User: What is the target, and how does the starting design sit on it?

The target, arsenate reductase from Aliicoccus persicus: MVKIYGYKKCSTCMKAKKFLSENNKDVTFIDMVEDRLDKDTISDVIAQSGEDIDSFFNTRGKKFKELELKDKLPAMSDDEKLDVLASDGMLIKRPITVSRDAVVIGFNENTYRETFKL

The starting 70-residue minibinder: QNPPSFSAAEKIIIIFKYFYYKRRRELFEQIREAMEAAGLDTKEVEEEEQEDEDMEIEMEDKYEEVRRQA

Computed backbone of the complex, before any changes:
């Protein structure tokens, strides 16, 4: 079982879904833009990834710039950052692929093959 | 409340921006794929690709509205 957090209008997300499905993975696609993720889900994914919470922000996105987050993030607590990520899925990098053993940010065929033993 | 009413100039800009960002996103996708094949880090290109895709999606909604009014 592999989960992909993405957006149905995102072609990169759909390519990731297609790639993993064609490599015999059981894929569940979760549209985190149409159906916002709760804080606990985001927190669990970040914790599993071992990556810094800041690395999950879509920093080049329009919503990120409108909220002026570049200047605000350094002063924010992790709980405040989780609130922001949960407020709008467009603030989250996509796709994010989660299995029992791994979290992969972005779509990269070589990383997928290595991570999921394809 | 009401659907946006676009001036003639606004319609032209919407059409141009939609295809502009769509083409840029497609080019960044090609660059990312080439960099993956070369074993290079793709983080910055992925960010550019997502940025342009966000803009393409926004303009797609406006572009479809322009087409409906035509």
């Amino acid at each position: 079982m592999v989960k992909i957090y993405g957006y149905k209008k995102c072609s990169t997300c759909m390519k990731a879904k297609k790639f993993l499905s064609e490599n015999n993975k059981d894929v569940t696609f979760i549209d985190m833009v149409e159906d916002r993720l709760d804080k606990d889900t985001i927190s669990d994914v970040i914790a599993q990834s071992g990556e810094d919470i800041d690395s999950f922000f879509n920093t080049r996105g329009k919503k990120f710039k409108e909220l002026e987050l570049k200047d605000k993030l350094p002063a924010m607590s992790d709980d405040e950052k989780l609130d922001v990520l949960a407020s709008d899925g467009m603030l989250i990098k996509r796709p994010i692929t989660v299995s029992r053993d791994a979290v992969v940010i972005g779509f990269n065929e070589n990383t997928y093959r290595e991570t999921f033993k394809l | 409340q009401n659907p946006p009413s676009f001036s003639a100039a606004e319609k032209i800009i919407i059409i141009f921006k939609y295809f502009y960002y769509k083409r840029r996103r497609e080019l960044f996708e090609q660059i990312r794929e080439a960099m993956e094949a070369a074993g290079l880090d793709t983080k910055e290109v992925e960010e550019e690709e997502q940025e342009d895709e966000d803009m393409e999606i926004e303009m797609e909604d406006k572009y479809e509205e322009v087409r409906r009014q035509a």

Model: Structures and outcomes here are all computed, with each effect drawn from a comparison of predicted interfaces and none from experiment.

Binder helix 2 lies across the target's loops around Cys10, Arg60 and Arg94, presenting acidic side chains to a largely basic surface. Helix 1 reaches target Ser11, Lys15 and Asn108. Each trial alters the reference, meaning the best binder so far.

User: What does Glu60Lys do?

Model: Glu60, in helix 2, has no steady target contact. The substitution is predicted to stabilize the complex and enters the reference. Lys60 makes no lasting contact either, though binder Glu53 now packs against target Ser11, so the benefit is probably indirect.

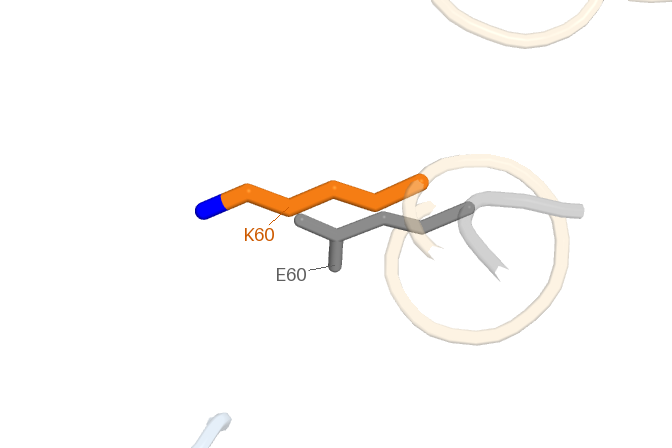
Glu60Lys, with no target residue close enough to draw; close-ups show old side chains gray, new ones orange and target residues blue. Each close-up shows one of several predicted models, with close polar atoms joined by dashes; only those that persist from model to model count as bonds in the text.

User: And Glu29Lys with Glu36Asp?

Model: In helix 1, Glu29 forms a salt bridge with target Lys15, while Glu36 contacts target Asn108 and Asn110. The pair is predicted to destabilize the complex. Asp36 still hydrogen-bonds to both asparagines, but Lys29 puts positive charge beside Lys15. Repulsion is plausible, though neither substitution is isolated.

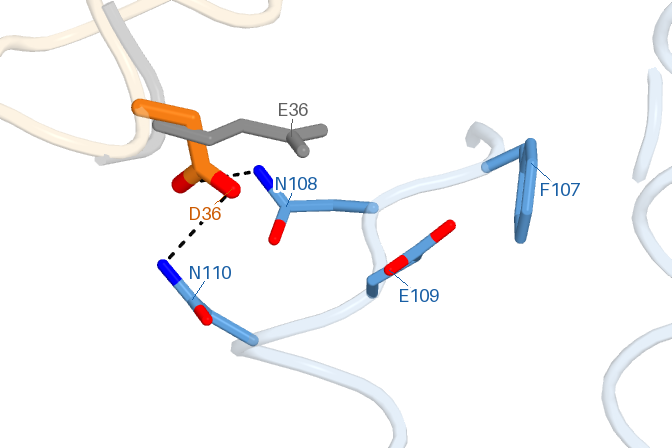
Glu36Asp beside target Phe107, Asn108, Glu109 and Asn110.

User: What about Arg25His?

Model: In the reference, Arg25 of helix 1 sits near the similarly charged target Lys15. Predicted stability is essentially unchanged, so the reference stays. His25 only grazes target Ser11 and Thr12, and binder Glu53 loses some contact with them, perhaps offsetting any relief from repulsion.

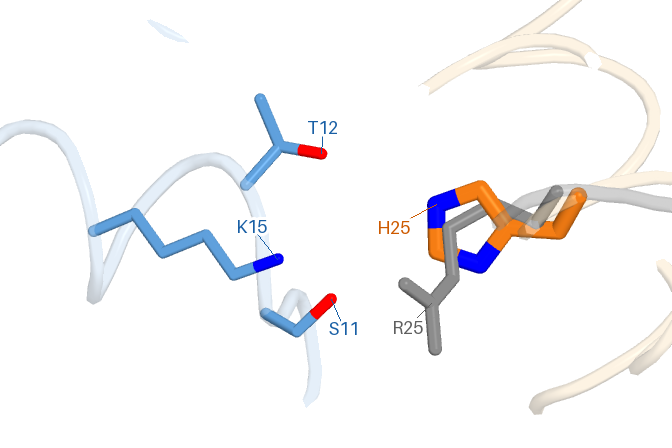
Arg25His near target Ser11, Thr12 and Lys15.

User: How do Arg32Phe and Gln50Met fare?

Model: Arg32, in helix 1, hydrogen-bonds to the backbone of target Phe107. Gln50, in helix 2, nestles against target Asn58, Lys93 and Arg94, bonding to the Ile92 and Arg94 backbone. Strong destabilization is predicted, with no reliable docking. Neither new side chain can replace those hydrogen bonds, so either could be responsible.

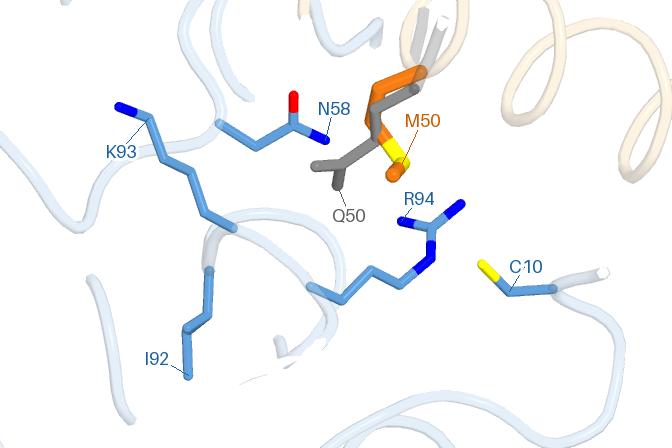
Gln50Met among target Asn58, Ile92, Lys93 and Arg94.

User: What happens with Arg32Val and Glu36Leu?

Model: These residues hold helix 1 against target Phe107, Asn108 and Asn110. The substitutions are predicted to destabilize the complex severely, leaving its arrangement uncertain. Hydrophobic side chains may suit this hydrogen-bonding patch poorly.

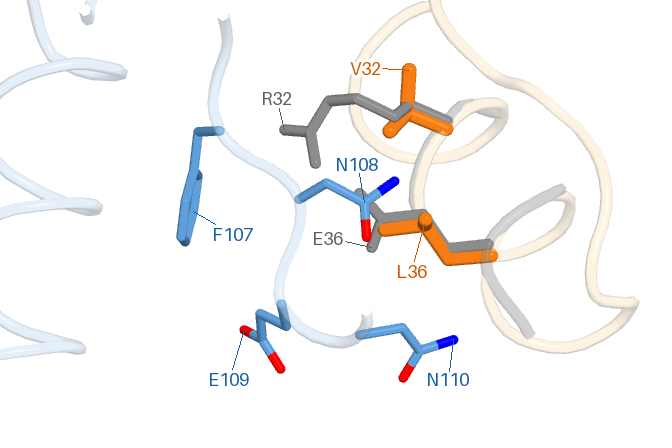
Glu36Leu and Arg32Val overlaid on the reference pose, by target Phe107 to Asn110.

User: And Arg32Tyr with Glu44Gln?

Model: Arg32 has its bond to target Phe107, while Glu44, in helix 2, merely brushes target Arg60. The complex is predicted to be much less stable and has no trustworthy pose. All three pairs replacing Arg32 fare badly, which implicates it without isolating it.

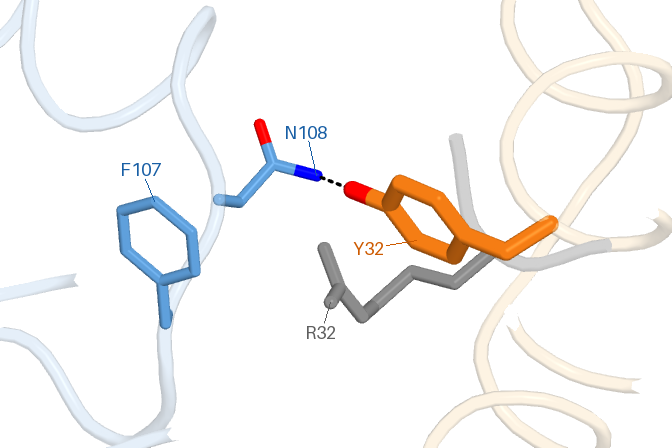
Arg32Tyr beside target Phe107 and Asn108.

User: What does Asp54Met do?

Model: From helix 2, Asp54 pairs with target Arg94, hydrogen-bonds to Asn58 and rests against Met90. This single substitution is predicted to destabilize the complex greatly, and the binder's placement becomes unclear. A short carboxylate probably satisfies both polar partners as methionine cannot.

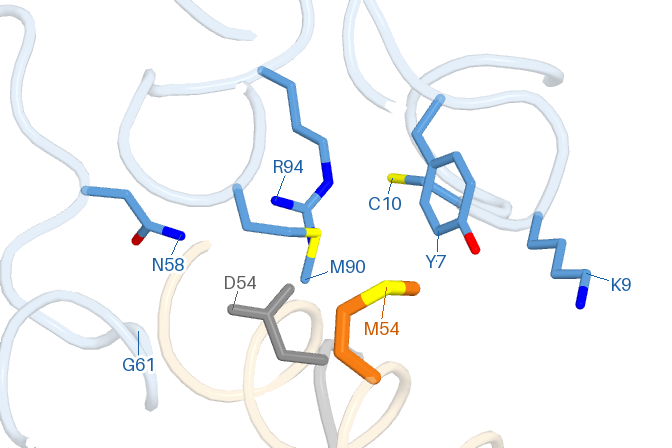
Asp54Met among target Asn58, Met90 and Arg94.

User: What about Arg25Asn, Glu48Arg and Glu53Arg together?

Model: Arg25 neighbours target Lys15. In helix 2, Glu48 pairs with target Arg60, and Glu53 packs against target Cys10 while hydrogen-bonding to the backbone and side chains of Ser11 and Thr12. The prediction is a large destabilization, without a dependable pose. Two charge reversals facing a basic surface are the likely cause.

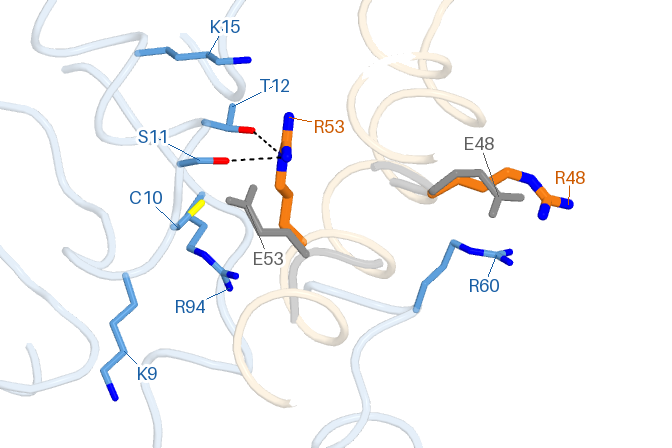
Glu53Arg and Glu48Arg near target Cys10, Ser11, Thr12 and Arg60.

User: And Phe28Arg with Ala38Leu?

Model: Neither helix 1 residue touches the target consistently. Together the substitutions are predicted to stabilize the complex, and both join the reference. The new side chains also lack steady contacts. Binder Glu47 gains packing against target Lys93, but the contacts offer little further explanation.

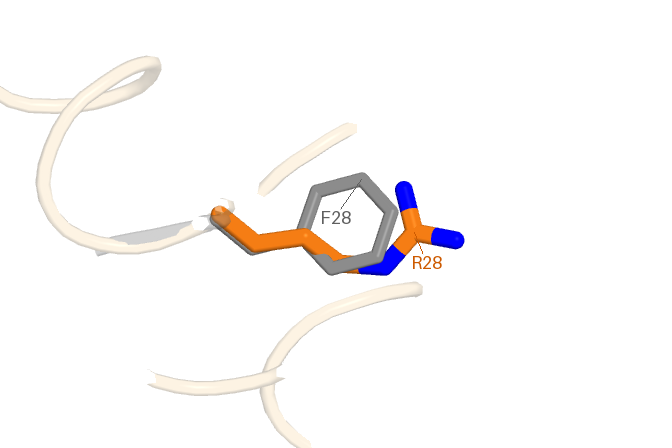
Phe28Arg, with no target residue close enough to draw.

User: How does Glu46Asn fare?

Model: Glu46, in helix 2, skims the target from Ile105 to Asn108. No appreciable change in stability is predicted, and the reference keeps glutamate. Asn46 lightly touches target Gly106 and Phe107, suggesting that this charge contributes little.

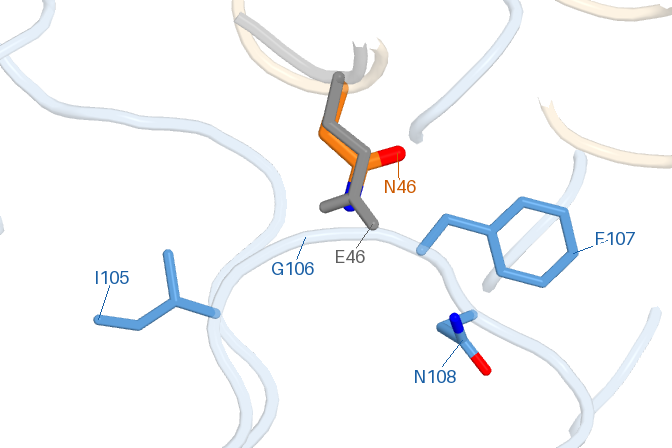
Glu46Asn beside target Ile105, Gly106, Phe107 and Asn108.

User: What about Glu10Gln, Met35Lys and Asp61Lys?

Model: Glu10 and Met35, in helix 1, have no regular target partners, whereas Asp61, in helix 2, forms a salt bridge with target Lys9. The trio is predicted to stabilize the complex and is carried forward. None of the new residues makes steady contact, but binder Arg32 now packs against target Phe107, and binder Glu36 bonds to the backbone of target Glu109 despite their like charges. Helix 1 may sit better, though no single substitution can be credited.

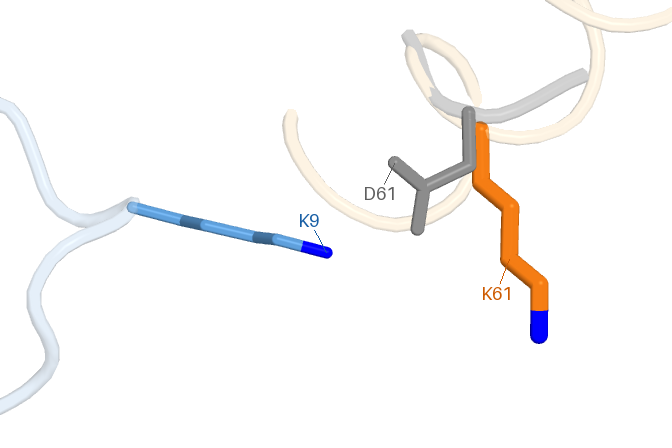
Asp61Lys near target Lys9.

User: And Glu51Tyr with Glu53Met?

Model: Glu51, in helix 2, forms salt bridges with target Arg60 and Lys65, and Glu53 grips target Cys10 to Thr12. This pair is predicted to destabilize the complex. Tyr51 lies against Arg60 and Met53 against Cys10 and Thr12, but such packing apparently cannot replace the lost salt bridges and hydrogen bonds.

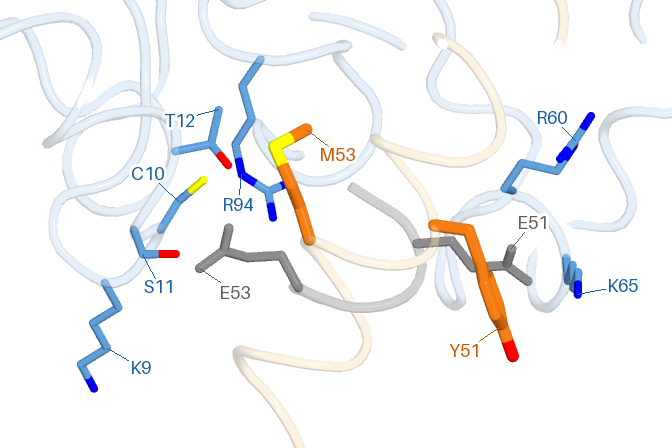
Glu53Met and Glu51Tyr near target Cys10, Thr12, Arg60 and Lys65.

User: What do Glu47Asp, Gln50His and Glu53Asp do?

Model: Glu47, in helix 2, pairs with target Arg60 and Lys93, while Gln50 and Glu53 bond to the target's Arg94 and Ser11 loops, respectively. A sharp destabilization is predicted, and no convincing pose emerges. Both acids keep their charge, so altered reach or the loss of Gln50's amide may be responsible.

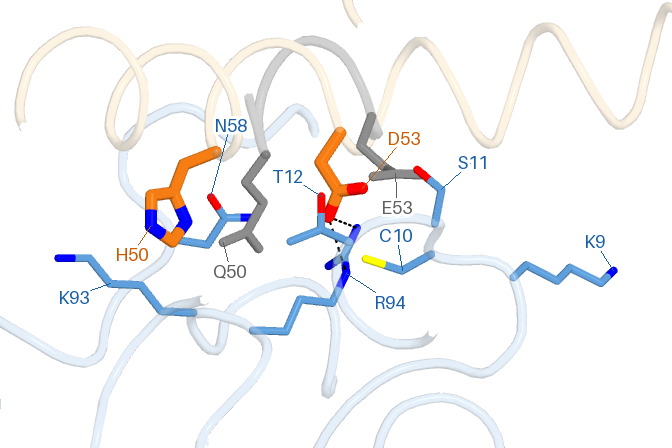
Glu53Asp and Gln50His near target Cys10, Ser11, Asn58 and Arg94.

User: What about Glu53Arg alone?

Model: Glu53 accepts hydrogen bonds from target Ser11 and Thr12. Arginine here is predicted to destabilize the complex greatly, leaving the docking unresolved. Backbone NH groups and hydroxyls at the start of a helix typically welcome an anion, so a bulky cation is probably a mismatch.

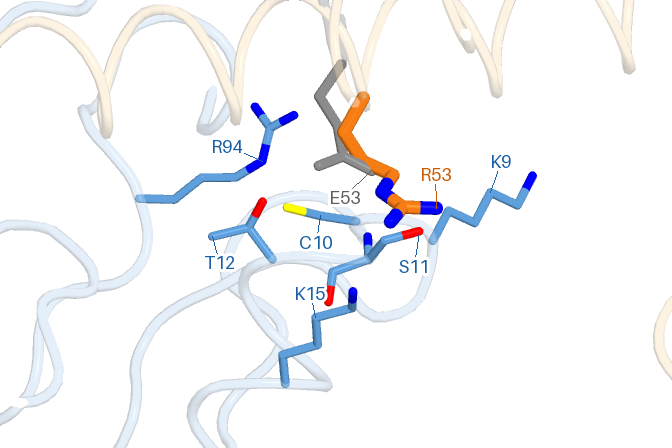
Glu53Arg overlaid on the reference pose, near target Cys10, Ser11, Thr12 and Arg94.

User: And Glu53Asp with Glu58Ala?

Model: Glu53 occupies that same site, and Glu58, further along helix 2, pairs with target Lys62. Predicted stability holds about level, so the reference stands. Asp53 retains contact with target Cys10 and the Ser11 backbone and adds a salt bridge to Arg94, while Ala58 loses its partner. A shorter acid therefore seems tolerable, and the Lys62 bridge dispensable in this combination.

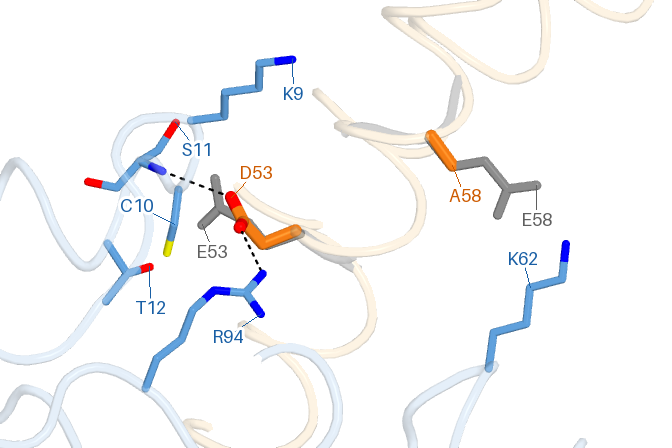
Glu53Asp and Glu58Ala near target Cys10, Ser11, Lys62 and Arg94.

User: How does Gln50Glu fare?

Model: Gln50 hydrogen-bonds to the backbone of both target Ile92 and Arg94. The substitution is predicted to destabilize the complex substantially. Glu50 packs similarly and gains a salt bridge with Arg94, yet loses the Ile92 bond. Glutamine's amide can donate a hydrogen bond to a backbone carbonyl, which a carboxylate cannot, and that probably outweighs the added attraction.

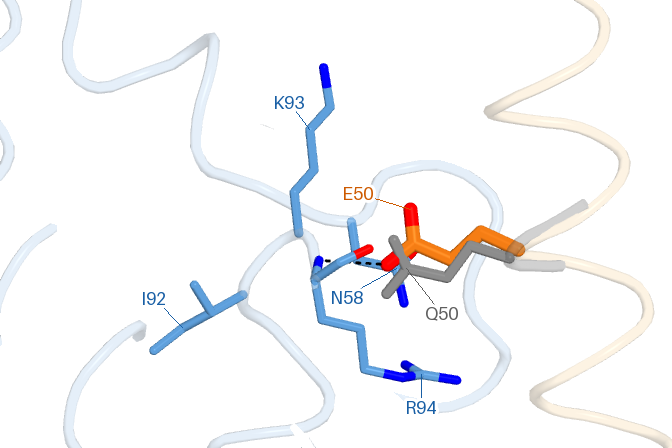
Gln50Glu among target Asn58, Ile92, Lys93 and Arg94.

User: What about Arg25Gly with Glu53Gln?

Model: Arg25 lies near target Lys15, and Glu53 bonds to target Ser11 and Thr12. The pair is predicted to leave the complex far less stable. Gly25 has no steady contact, and Gln53 trades those bonds for one to target Arg94's backbone. Losing the charge could explain this, although glycine may also loosen helix 1.

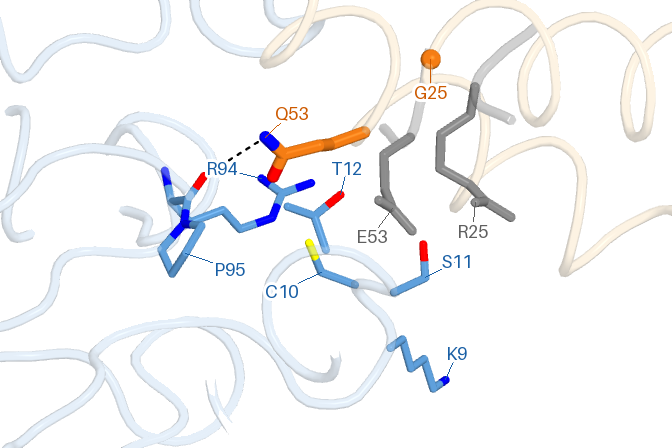
Glu53Gln and Arg25Gly, with target Cys10, Ser11, Thr12 and Arg94.

User: Which design comes out best?

Model: The one carrying Glu10Gln, Phe28Arg, Met35Lys, Ala38Leu, Glu60Lys and Asp61Lys. It is predicted to form a much more stable complex than the starting design, with a confidently modelled interface, although none of these new residues steadily touches the target.

Its sequence: QNPPSFSAAQKIIIIFKYFYYKRRRELREQIREAKEALGLDTKEVEEEEQEDEDMEIEMKKKYEEVRRQA

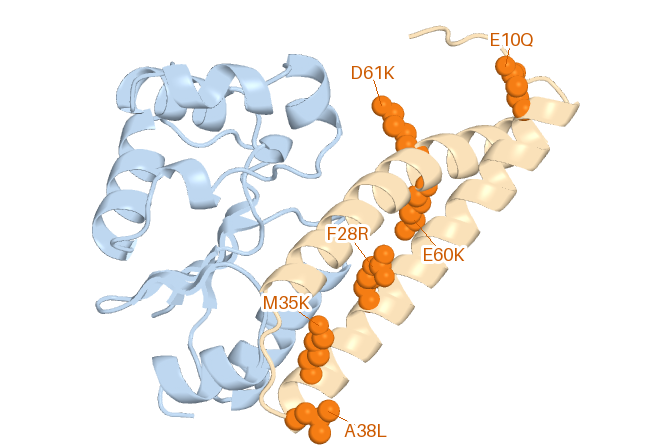
The whole final complex, with the target pale blue, the binder pale orange and side chains differing from the start as orange spheres.

User: So what does this target want from a binder?

Model: The predictions favor a polar core on helix 2: glutamine at 50 for the target's Ile92 and Arg94 backbone, an acid at 53 for target Ser11 and Thr12, and aspartate at 54 for target Asn58 and Arg94.

On evidence from combined substitutions only, they also favor keeping binder Glu47 and Glu51 facing the basic patch around target Arg60, Glu29 opposite target Lys15, and Arg32 and Glu36 along target Phe107 to Asn110. Binder positions 25, 46, 58 and 61 look more flexible, and changes outside the contact surface can help.

They argue against positive charge at 53, hydrophobic replacements for the polar anchors, and trading Gln50's backbone hydrogen bond for an extra salt bridge.